The target is thioredoxin peroxidase from saccharomyceta (the chain used may be a single domain of it), and the binder is a nanobody.

Target sequence: MRSLRLGAKRFSVLSARRIAVGDAIPSAQLSKRGPGDTVDIAERVKAGKHLIVGVPGAFSPACSASHVPGYLVAWKTLHDKGVEGIHVVAVNDAFVTSAWAQSLGAEGSLEILADPAGEFTRAIDMEFDASKFFGNPRSKRYAMLVEDGRVKKIFLEPDSTGLDVSRAEEVARNI

Starting nanobody, numbered sequentially along the chain: DVQLQASGGGSVQAGGSLRLSCVASQNLYSLDIVGWYRQVPGSQRERVALIDSELSNYAGSVEGRFTISRDNAKNSIYLQMNNLKPEDSAVYYCRAFDGGDYWGQGTQVTVSS

This is the structural model for those sequences.
């Protein structure tokens, strides 16, 4: 019997299957500067080469001290390899992610996007139960190389929150 | 745990220079990203400069004036600050990460007109 979780989109309904190489990035509204300032991530990455970077939480130690700052340091190297945009996604509200983007000095380099209801994160099956540390479900740590709207490579941390394969240095070395 | 000891702050006239130092309690080569942040009262800390093993990154407001460097033999991270402006006045903190997030105690930089 099919699940009663009805998605209008085949990919979204089957979100029990994790996004894989070759899959299209699903449509989802993510917030930039405030709750009413949204972008569709699928449209954002529809053309060209992009990185989508999932993080467990804005302002958290690894995200703020190392993971995202690594992409600032590697930005020129990634751009020279054809990456046109780097989109960081966190399951937080847009007020938090906007303040976080300012603290990181990300303007003009990285796009910091909020997934406040976790809709995108669930649609690609990257949600994990982070209640013990964060009080709610959050995103696993990952990086995805996307070319013309389709996944080309996935760097998913095996323990959900570690910082190894999704580090900017590792991604830059492997794309 | 990593302990970070920041120093080198002080008062200078606009156009002057200062060099900040941050000494780490363990080998820097094992640290992932190290850098300098600054904070004025009433504001959040903001990135000034970052460095990994090969590359550095600067906030736009300091690019061309500040240079971050590291000396692994001395377990030290430096920030050379040239052509200082009054808006550079802040407490400067070094930061390192190696599974934990570590901050220095800060050093005050005051730039007068």

Every structure and every binding outcome described here is computed, not measured.

### Design 1: I33Y, D52Y, S56T

Three substitutions go into the starting binder. In CDR1, I33 packs against the target's S66 and G70. In CDR2, D52 packs on V73 but sits close to E169, another acid, while S56 only grazes V73.

The I33Y/D52Y/S56T variant of this binder is predicted to be a much weaker binder than the running best, which is still the starting design.

The model can't place the variant's interface with confidence, so there are no new contacts to read. Two tyrosines add a lot of bulk at once, and that may be the trouble, but nothing here separates the three changes. None is kept.

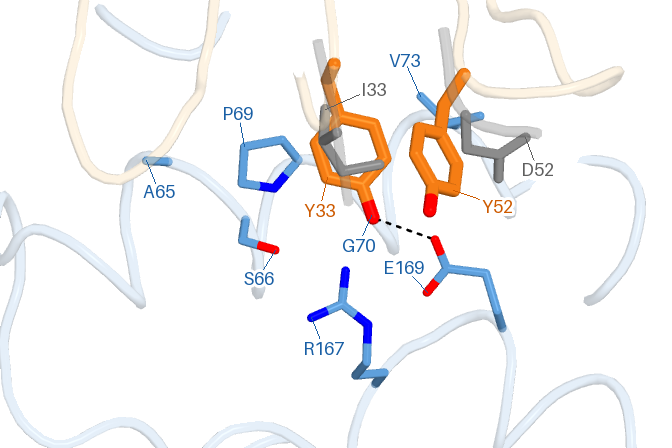
Close-up of I33Y and D52Y with target residues A65, S66, P69, G70, V73, R167 and E169; the old side chains are gray, the new ones orange and the target's residues blue. Dashes in these pictures mark polar contacts in a single prediction; some don't hold up in repeat predictions, and the text doesn't count them.

### Design 2: D32Y, N57L, D101N

A change is made to the binder: D32Y, N57L and D101N. D32 in CDR1 hydrogen-bonds to the target's S66, with the acidic E169 uncomfortably near. N57 in CDR2 uses its side chain to hydrogen-bond to the backbone of L72, and also packs on L72 and V73. D101 in CDR3 rests against P61 and A65.

The predicted outcome for binding is a large decline, so the starting design remains the running best.

Again the modelled interface doesn't settle. Leucine can't make the hydrogen bond that N57 makes, which probably hurts, though the other two changes could share the blame.

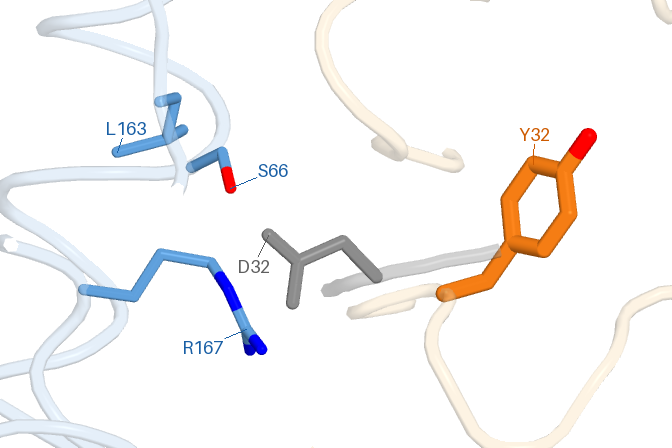
Close-up of D32Y, laid onto the earlier design's pose, with target residues S66, L163 and R167.

### Design 3: D32K, I33Y, S56T

Looked at D32K, I33Y and S56T today, again built on the starting binder. The old contacts are the ones already described: D32 bonded to S66 and near E169, I33 on S66 and G70, S56 grazing V73.

Predicted call: strongly enhances binding. All three substitutions are carried forward.

K32 now forms a salt bridge with the target's E169, although R167, a like charge, is also close. Y33 keeps S66 and G70 and adds P69 and V73; T56 still only grazes V73. The whole pose shifts: Y37 gains packing on L104 and a hydrogen bond to its backbone, and Q44 packs on Q102, while R47 loses L72 and the L104 backbone, and L50 loses P69. The likeliest reason is charge, with a base replacing an acid beside E169. I33Y and S56T were also in design 1, so they don't guarantee a gain by themselves.

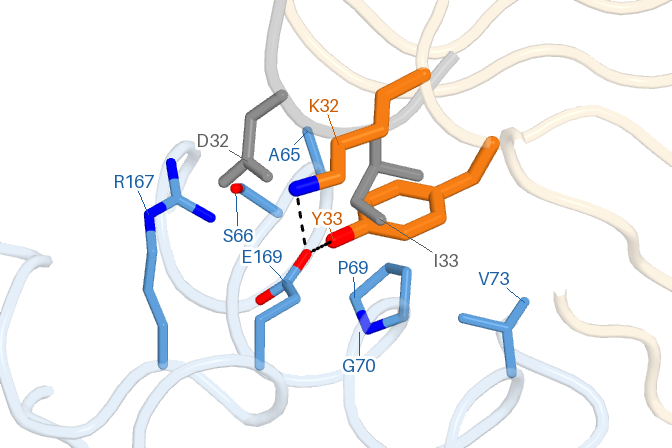
Close-up of I33Y and D32K with target residues A65, S66, P69, G70, V73, R167 and E169.

### Design 4: D52Y, S53R, D98S

These go on top of design 3. In the shifted pose, D52 packs on the target's V73 and S53 has no steady contact with the target. D98 in CDR3 shares a backbone-to-backbone hydrogen bond with A65.

Entry note: the D52Y/S53R/D98S variant of this binder is predicted to bind the target more tightly than the running best. It's a plain gain, smaller than the previous one, and all three substitutions are carried forward.

Y52 packs on both V73 and E169, and Y33 now packs on E169 too. R53 still finds no steady partner, and S98 merely brushes A65. The larger surface of tyrosine is a reasonable explanation, but no variant isolates it. D52Y also appeared in design 1, so its value seems to depend on its surroundings.

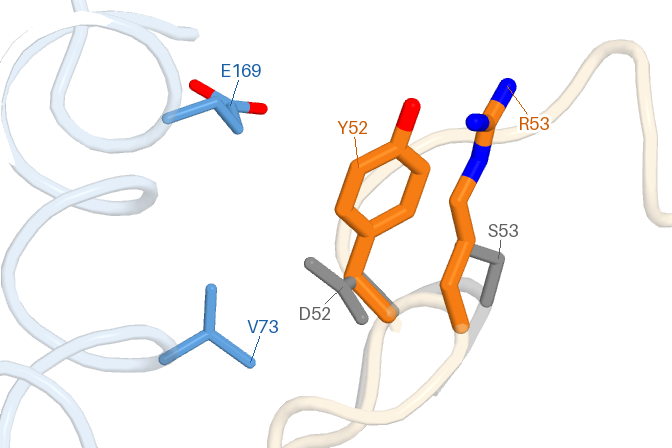
Close-up of D52Y and S53R with target residues V73 and E169.

### Design 5: L55Y, N57H, G100W

L55 in CDR2 packs on V73, A74 and T77 along a target helix. N57 still holds the L72 backbone and packs on L72 and V73, and in this pose it also hydrogen-bonds to S109. G100 in CDR3 lies just within reach of A65.

Introducing L55Y, N57H and G100W will, by the model's reckoning, lower binding to the target by a wide margin. The running best stays as design 4.

No reliable placement comes out for any of the three new side chains. All are larger than the ones they replace, so crowding is a fair guess, without saying which one matters most.

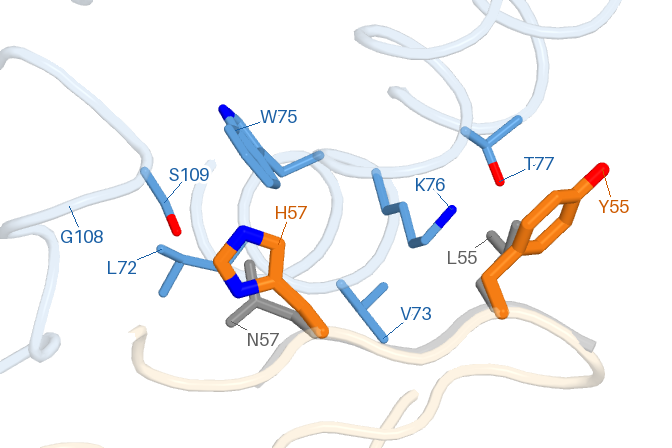
Close-up of L55Y and N57H, laid onto the earlier design's pose, with target residues L72, V73, W75, K76, T77, G108 and S109.

### Design 6: Y52F, F97Y, G100I

Y52 packs on the target's V73 and E169. F97 in CDR3 packs on A65, P69 and L104, a mostly greasy patch. G100 is at the edge of A65.

Annotation for Y52F/F97Y/G100I: strongly affinity-reducing, as predicted. The running best is unchanged.

The model loses confidence in the interface. Y52F and F97Y are mild swaps on paper, each removing or adding one hydroxyl, while G100I puts a bulky side chain where there was none. That makes G100I a natural suspect, but the three were only tried together here.

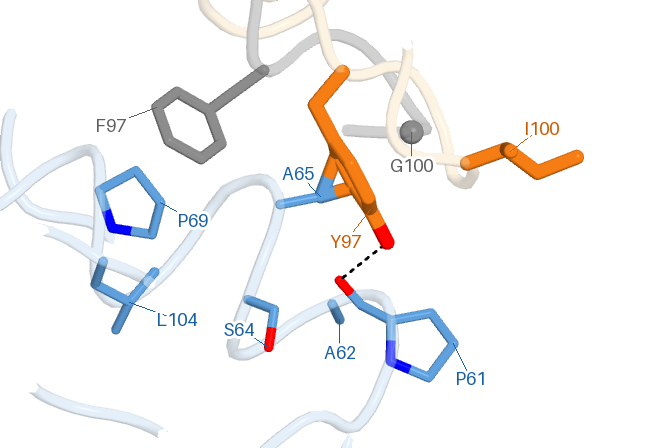
Close-up of F97Y and G100I with target residues P61, A62, S64, A65, P69 and L104.

### Design 7: I51R, L55I, R95Q

I51 in CDR2 makes slight contact with the target's V73. L55 packs on V73, A74 and T77. R95 in CDR3 reaches the backbone of S103 with a side-chain hydrogen bond.

The I51R/L55I/R95Q variant of this binder is a far weaker binder than the running best, according to the prediction, and none of it is kept.

There's no trustworthy pose to compare. I51R swaps a greasy side chain for a long charged one near a valine, which is the sharpest change in chemistry of the three. Whether it drives the result can't be told from this design.

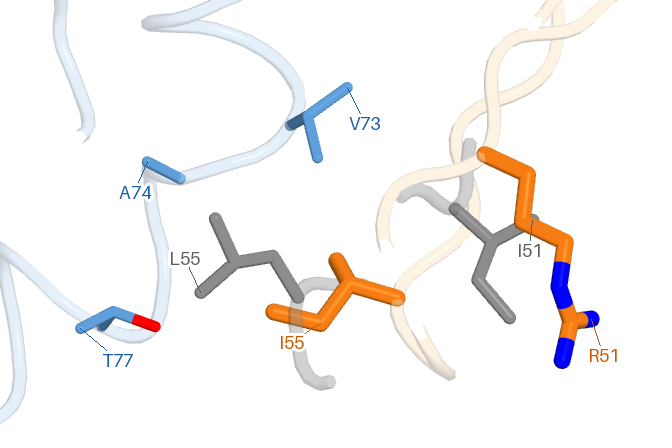
Close-up of L55I and I51R with target residues V73, A74 and T77.

### Design 8: Y33T, Y52F, G99A

A change is made to the binder: Y33T, Y52F and G99A. Y33 packs on the target's S66, P69, G70, V73 and E169, and hydrogen-bonds to E169. Y52 packs on V73 and E169. G99 in CDR3 has a marginal contact with A65.

The predicted outcome for binding is a decline, clear but not among the large ones. The running best stands.

This time the interface can be read. T33 touches only V73, F52 keeps V73 but loses E169, and A99 is as marginal as G99 was. R95 picks up a hydrogen bond to S103. Threonine is much smaller than tyrosine, so the lost contact area at position 33 is the likely cost, with Y52F possibly contributing.

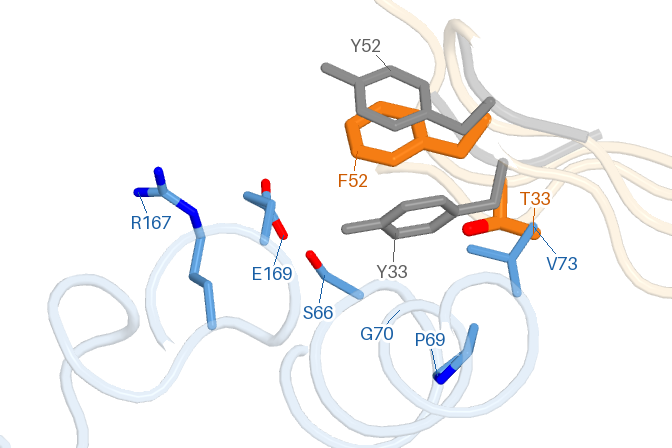
Close-up of Y33T and Y52F with target residues S66, P69, G70, V73, R167 and E169.

### Design 9: Y33F, N57H, S98Y

Looked at Y33F, N57H and S98Y today. Y33 has the broad packing just described plus its hydrogen bond to the target's E169. N57 bonds to the L72 backbone and to S109, and packs on L72 and V73. S98 brushes A65.

Predicted call: strongly reduces binding. Nothing carries forward.

The modelled contacts are too uncertain to list. Phenylalanine keeps the ring but has no hydroxyl, so it can't replace the hydrogen bond to E169. N57H and S98Y change too, so the drop can't be pinned on that loss.

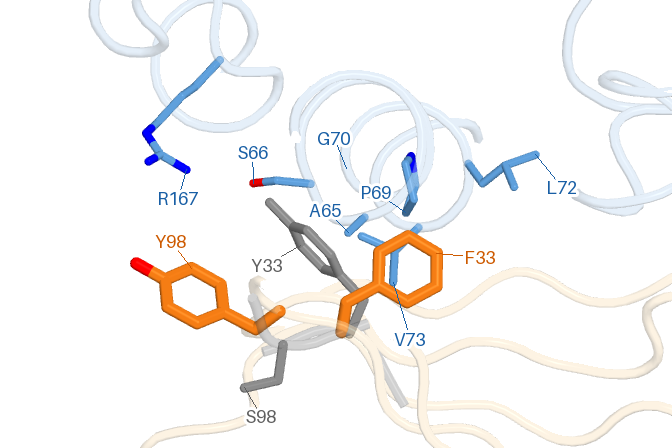
Close-up of Y33F and S98Y, laid onto the earlier design's pose, with target residues A65, S66, P69, G70, L72, V73 and R167.

### Design 10: K32W, Y33P, N57G

K32 forms the salt bridge with the target's E169 while sitting near R167. Y33 packs across S66, P69, G70, V73 and E169 and bonds to E169. N57 has its hydrogen bonds to S109 and the L72 backbone.

Entry note: the K32W/Y33P/N57G variant of this binder is predicted to bind the target far less tightly than the running best, which stays put.

No dependable interface is modelled. Tryptophan carries no charge to pair with E169, and the other two substitutions strip away well-connected side chains, so a combined loss seems likely.

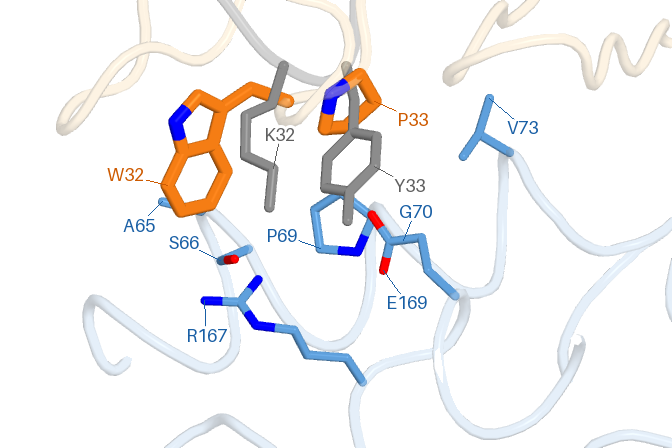
Close-up of Y33P and K32W, laid onto the earlier design's pose, with target residues A65, S66, P69, G70, V73, R167 and E169.

### Design 11: R95P, F97K, G100E

All three are in CDR3. R95 hydrogen-bonds to the target's S103 backbone, F97 packs on A65, P69 and L104, and G100 just meets A65.

Introducing R95P, F97K and G100E will, on the computed ranking, lower binding to the target severely. The running best is untouched.

The loop's contacts can't be assigned afterward. F97K puts a positive charge where an aromatic ring sat among mostly nonpolar neighbors, a poor match, though proline and glutamate may do harm as well.

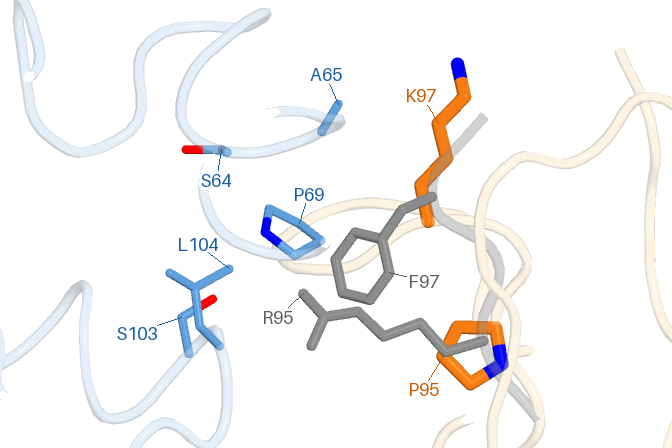
Close-up of F97K and R95P, laid onto the earlier design's pose, with target residues S64, A65, P69, S103 and L104.

### Design 12: K32D, N57D, F97I

K32 is the salt-bridge partner of the target's E169. N57 bonds to the L72 backbone and S109. F97 covers A65, P69 and L104.

Annotation for K32D/N57D/F97I: predicted to be strongly affinity-reducing. The running best holds.

The model finds no convincing arrangement. K32D puts an acid back near E169, so repulsion replaces attraction, and that is the plainest explanation on offer. N57D and F97I remain possible contributors.

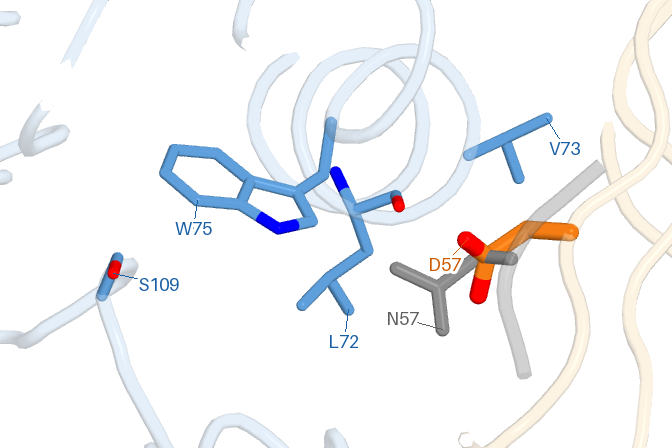
Close-up of N57D with target residues L72, V73, W75 and S109.

### Design 13: Y33G, I51L, L55D

Y33 provides the wide contact with S66, P69, G70, V73 and E169, including the hydrogen bond to E169. I51 lightly touches V73. L55 packs on V73, A74 and T77.

The Y33G/I51L/L55D variant of this binder is predicted to be a much weaker binder than the running best, so design 4 is still the base.

No stable set of contacts emerges. Glycine has no side chain to cover what Y33 covered, and L55D places a charge against a largely nonpolar patch. Either could be enough; this design doesn't say.

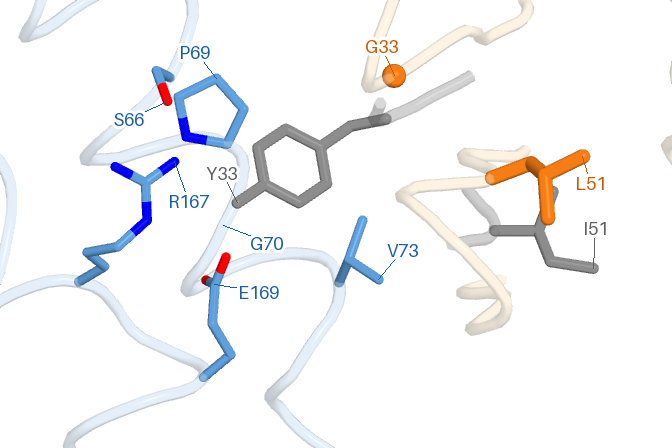
Close-up of Y33G and I51L with target residues S66, P69, G70, V73, R167 and E169.

### Design 14: Y52N, N57H, G99A

A change is made to the binder: Y52N, N57H and G99A. Y52 packs on the target's V73 and E169, N57 bonds to S109 and the L72 backbone, and G99 barely reaches A65.

The predicted outcome for binding is a steep decline, and the running best doesn't move.

The interface is left unresolved. G99A also appeared in design 8, where the drop was milder and the pose stayed readable, so suspicion falls more on Y52N and N57H. Asparagine is smaller and more polar than tyrosine, a weaker match for V73.

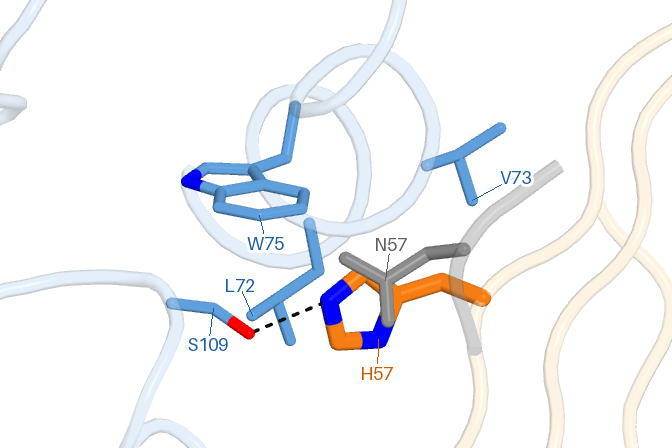
Close-up of N57H with target residues L72, V73, W75 and S109.

### Design 15: L50F, Y52A, N57Y

L50 in CDR2 packs on the target's L72 and V73. Y52 packs on V73 and E169. N57 packs on L72 and V73 and makes its two hydrogen bonds.

Looked at L50F, Y52A and N57Y today. Predicted call: reduces binding, and by a lot. The running best is kept.

The new side chains have no confident positions. Two get larger and one shrinks to a methyl group, so the fit around V73 is probably upset, but the contacts don't show how.

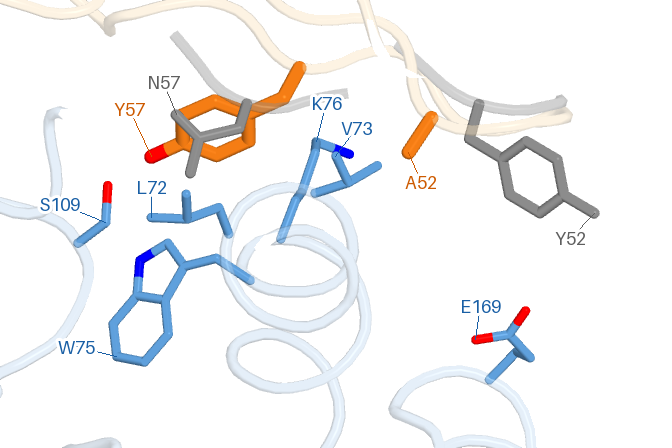
Close-up of N57Y and Y52A with target residues L72, V73, W75, K76, S109 and E169.

### Design 16: Y33V, T56S, S98D

Y33 has its packing on S66, P69, G70, V73 and E169 and its bond to E169. T56 grazes V73 and K76, and S98 grazes A65.

Entry note: the Y33V/T56S/S98D variant of this binder is predicted to bind the target much less tightly than the running best. None of the three is kept.

Here the contacts are readable. V33 packs only on P69, S56 still skims V73, and D98 still skims A65. Y52 gains a hydrogen bond to E169 and R95 one to S103, while R53 ends up near R173, a like charge. Those gains don't offset the drop. The smaller side chain at position 33 is the likeliest cause.

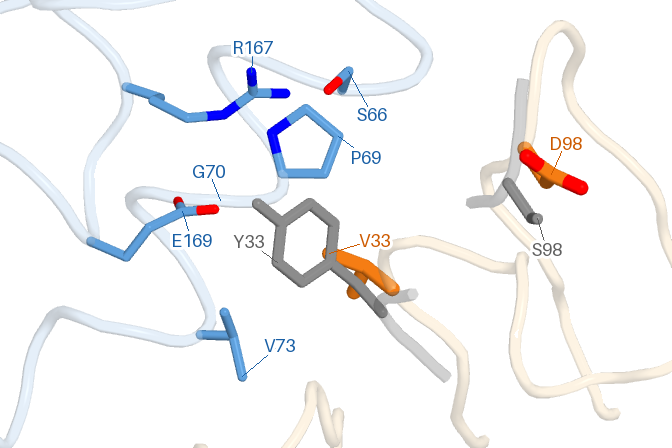
Close-up of Y33V and S98D with target residues S66, P69, G70, V73, R167 and E169.

### Where it ends up

The overall best is design 4, predicted to bind far better than the starting binder. It carries D32K, I33Y, D52Y, S53R, S56T and D98S.

Final nanobody: DVQLQASGGGSVQAGGSLRLSCVASQNLYSLKYVGWYRQVPGSQRERVALIYRELTNYAGSVEGRFTISRDNAKNSIYLQMNNLKPEDSAVYYCRAFSGGDYWGQGTQVTVSS

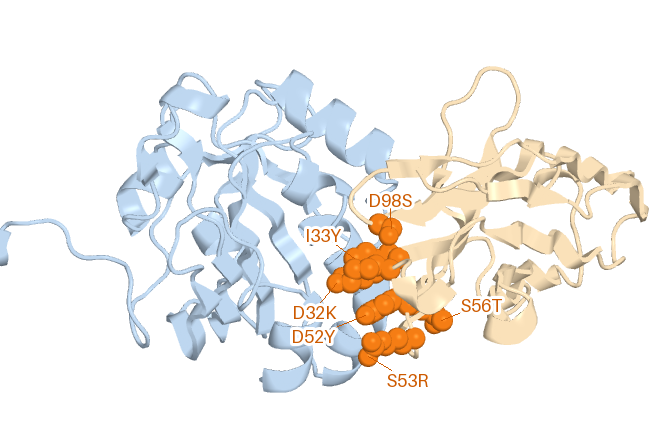
The whole final complex, with the target pale blue, the binder pale orange and the side chains that differ from the start as orange spheres.

### What this target wants from a binder

Next to the target's E169, the predictions favor a positive charge at position 32. Lysine came in with the largest gain, and tyrosine, tryptophan and aspartate there all appeared in losing designs, though always with other changes.

Position 33 wants a large aromatic side chain that can also hydrogen-bond. Tyrosine covers S66 through V73 and reaches E169; threonine and valine visibly lose most of that, and phenylalanine, proline and glycine fared no better in company. Tyrosine also suits position 52, but it needs the right surroundings, since it failed alongside D32.

Keep N57. Leucine, histidine, glycine, aspartate and tyrosine all sat in strongly losing designs, which fits a need for its amide near L72 and S109, even if none was tested alone. Leucines at 50 and 55 suit the nonpolar surface around V73, and F97 suits A65, P69 and L104. R95 is best left as it is, and so, more tentatively, are the glycines at 99 and 100.

R47 and Y37 also hold the target in the final model, but neither was varied, so their importance is only inferred. What to avoid is an acid facing E169, a charge in the greasy patches, and a small side chain at position 33.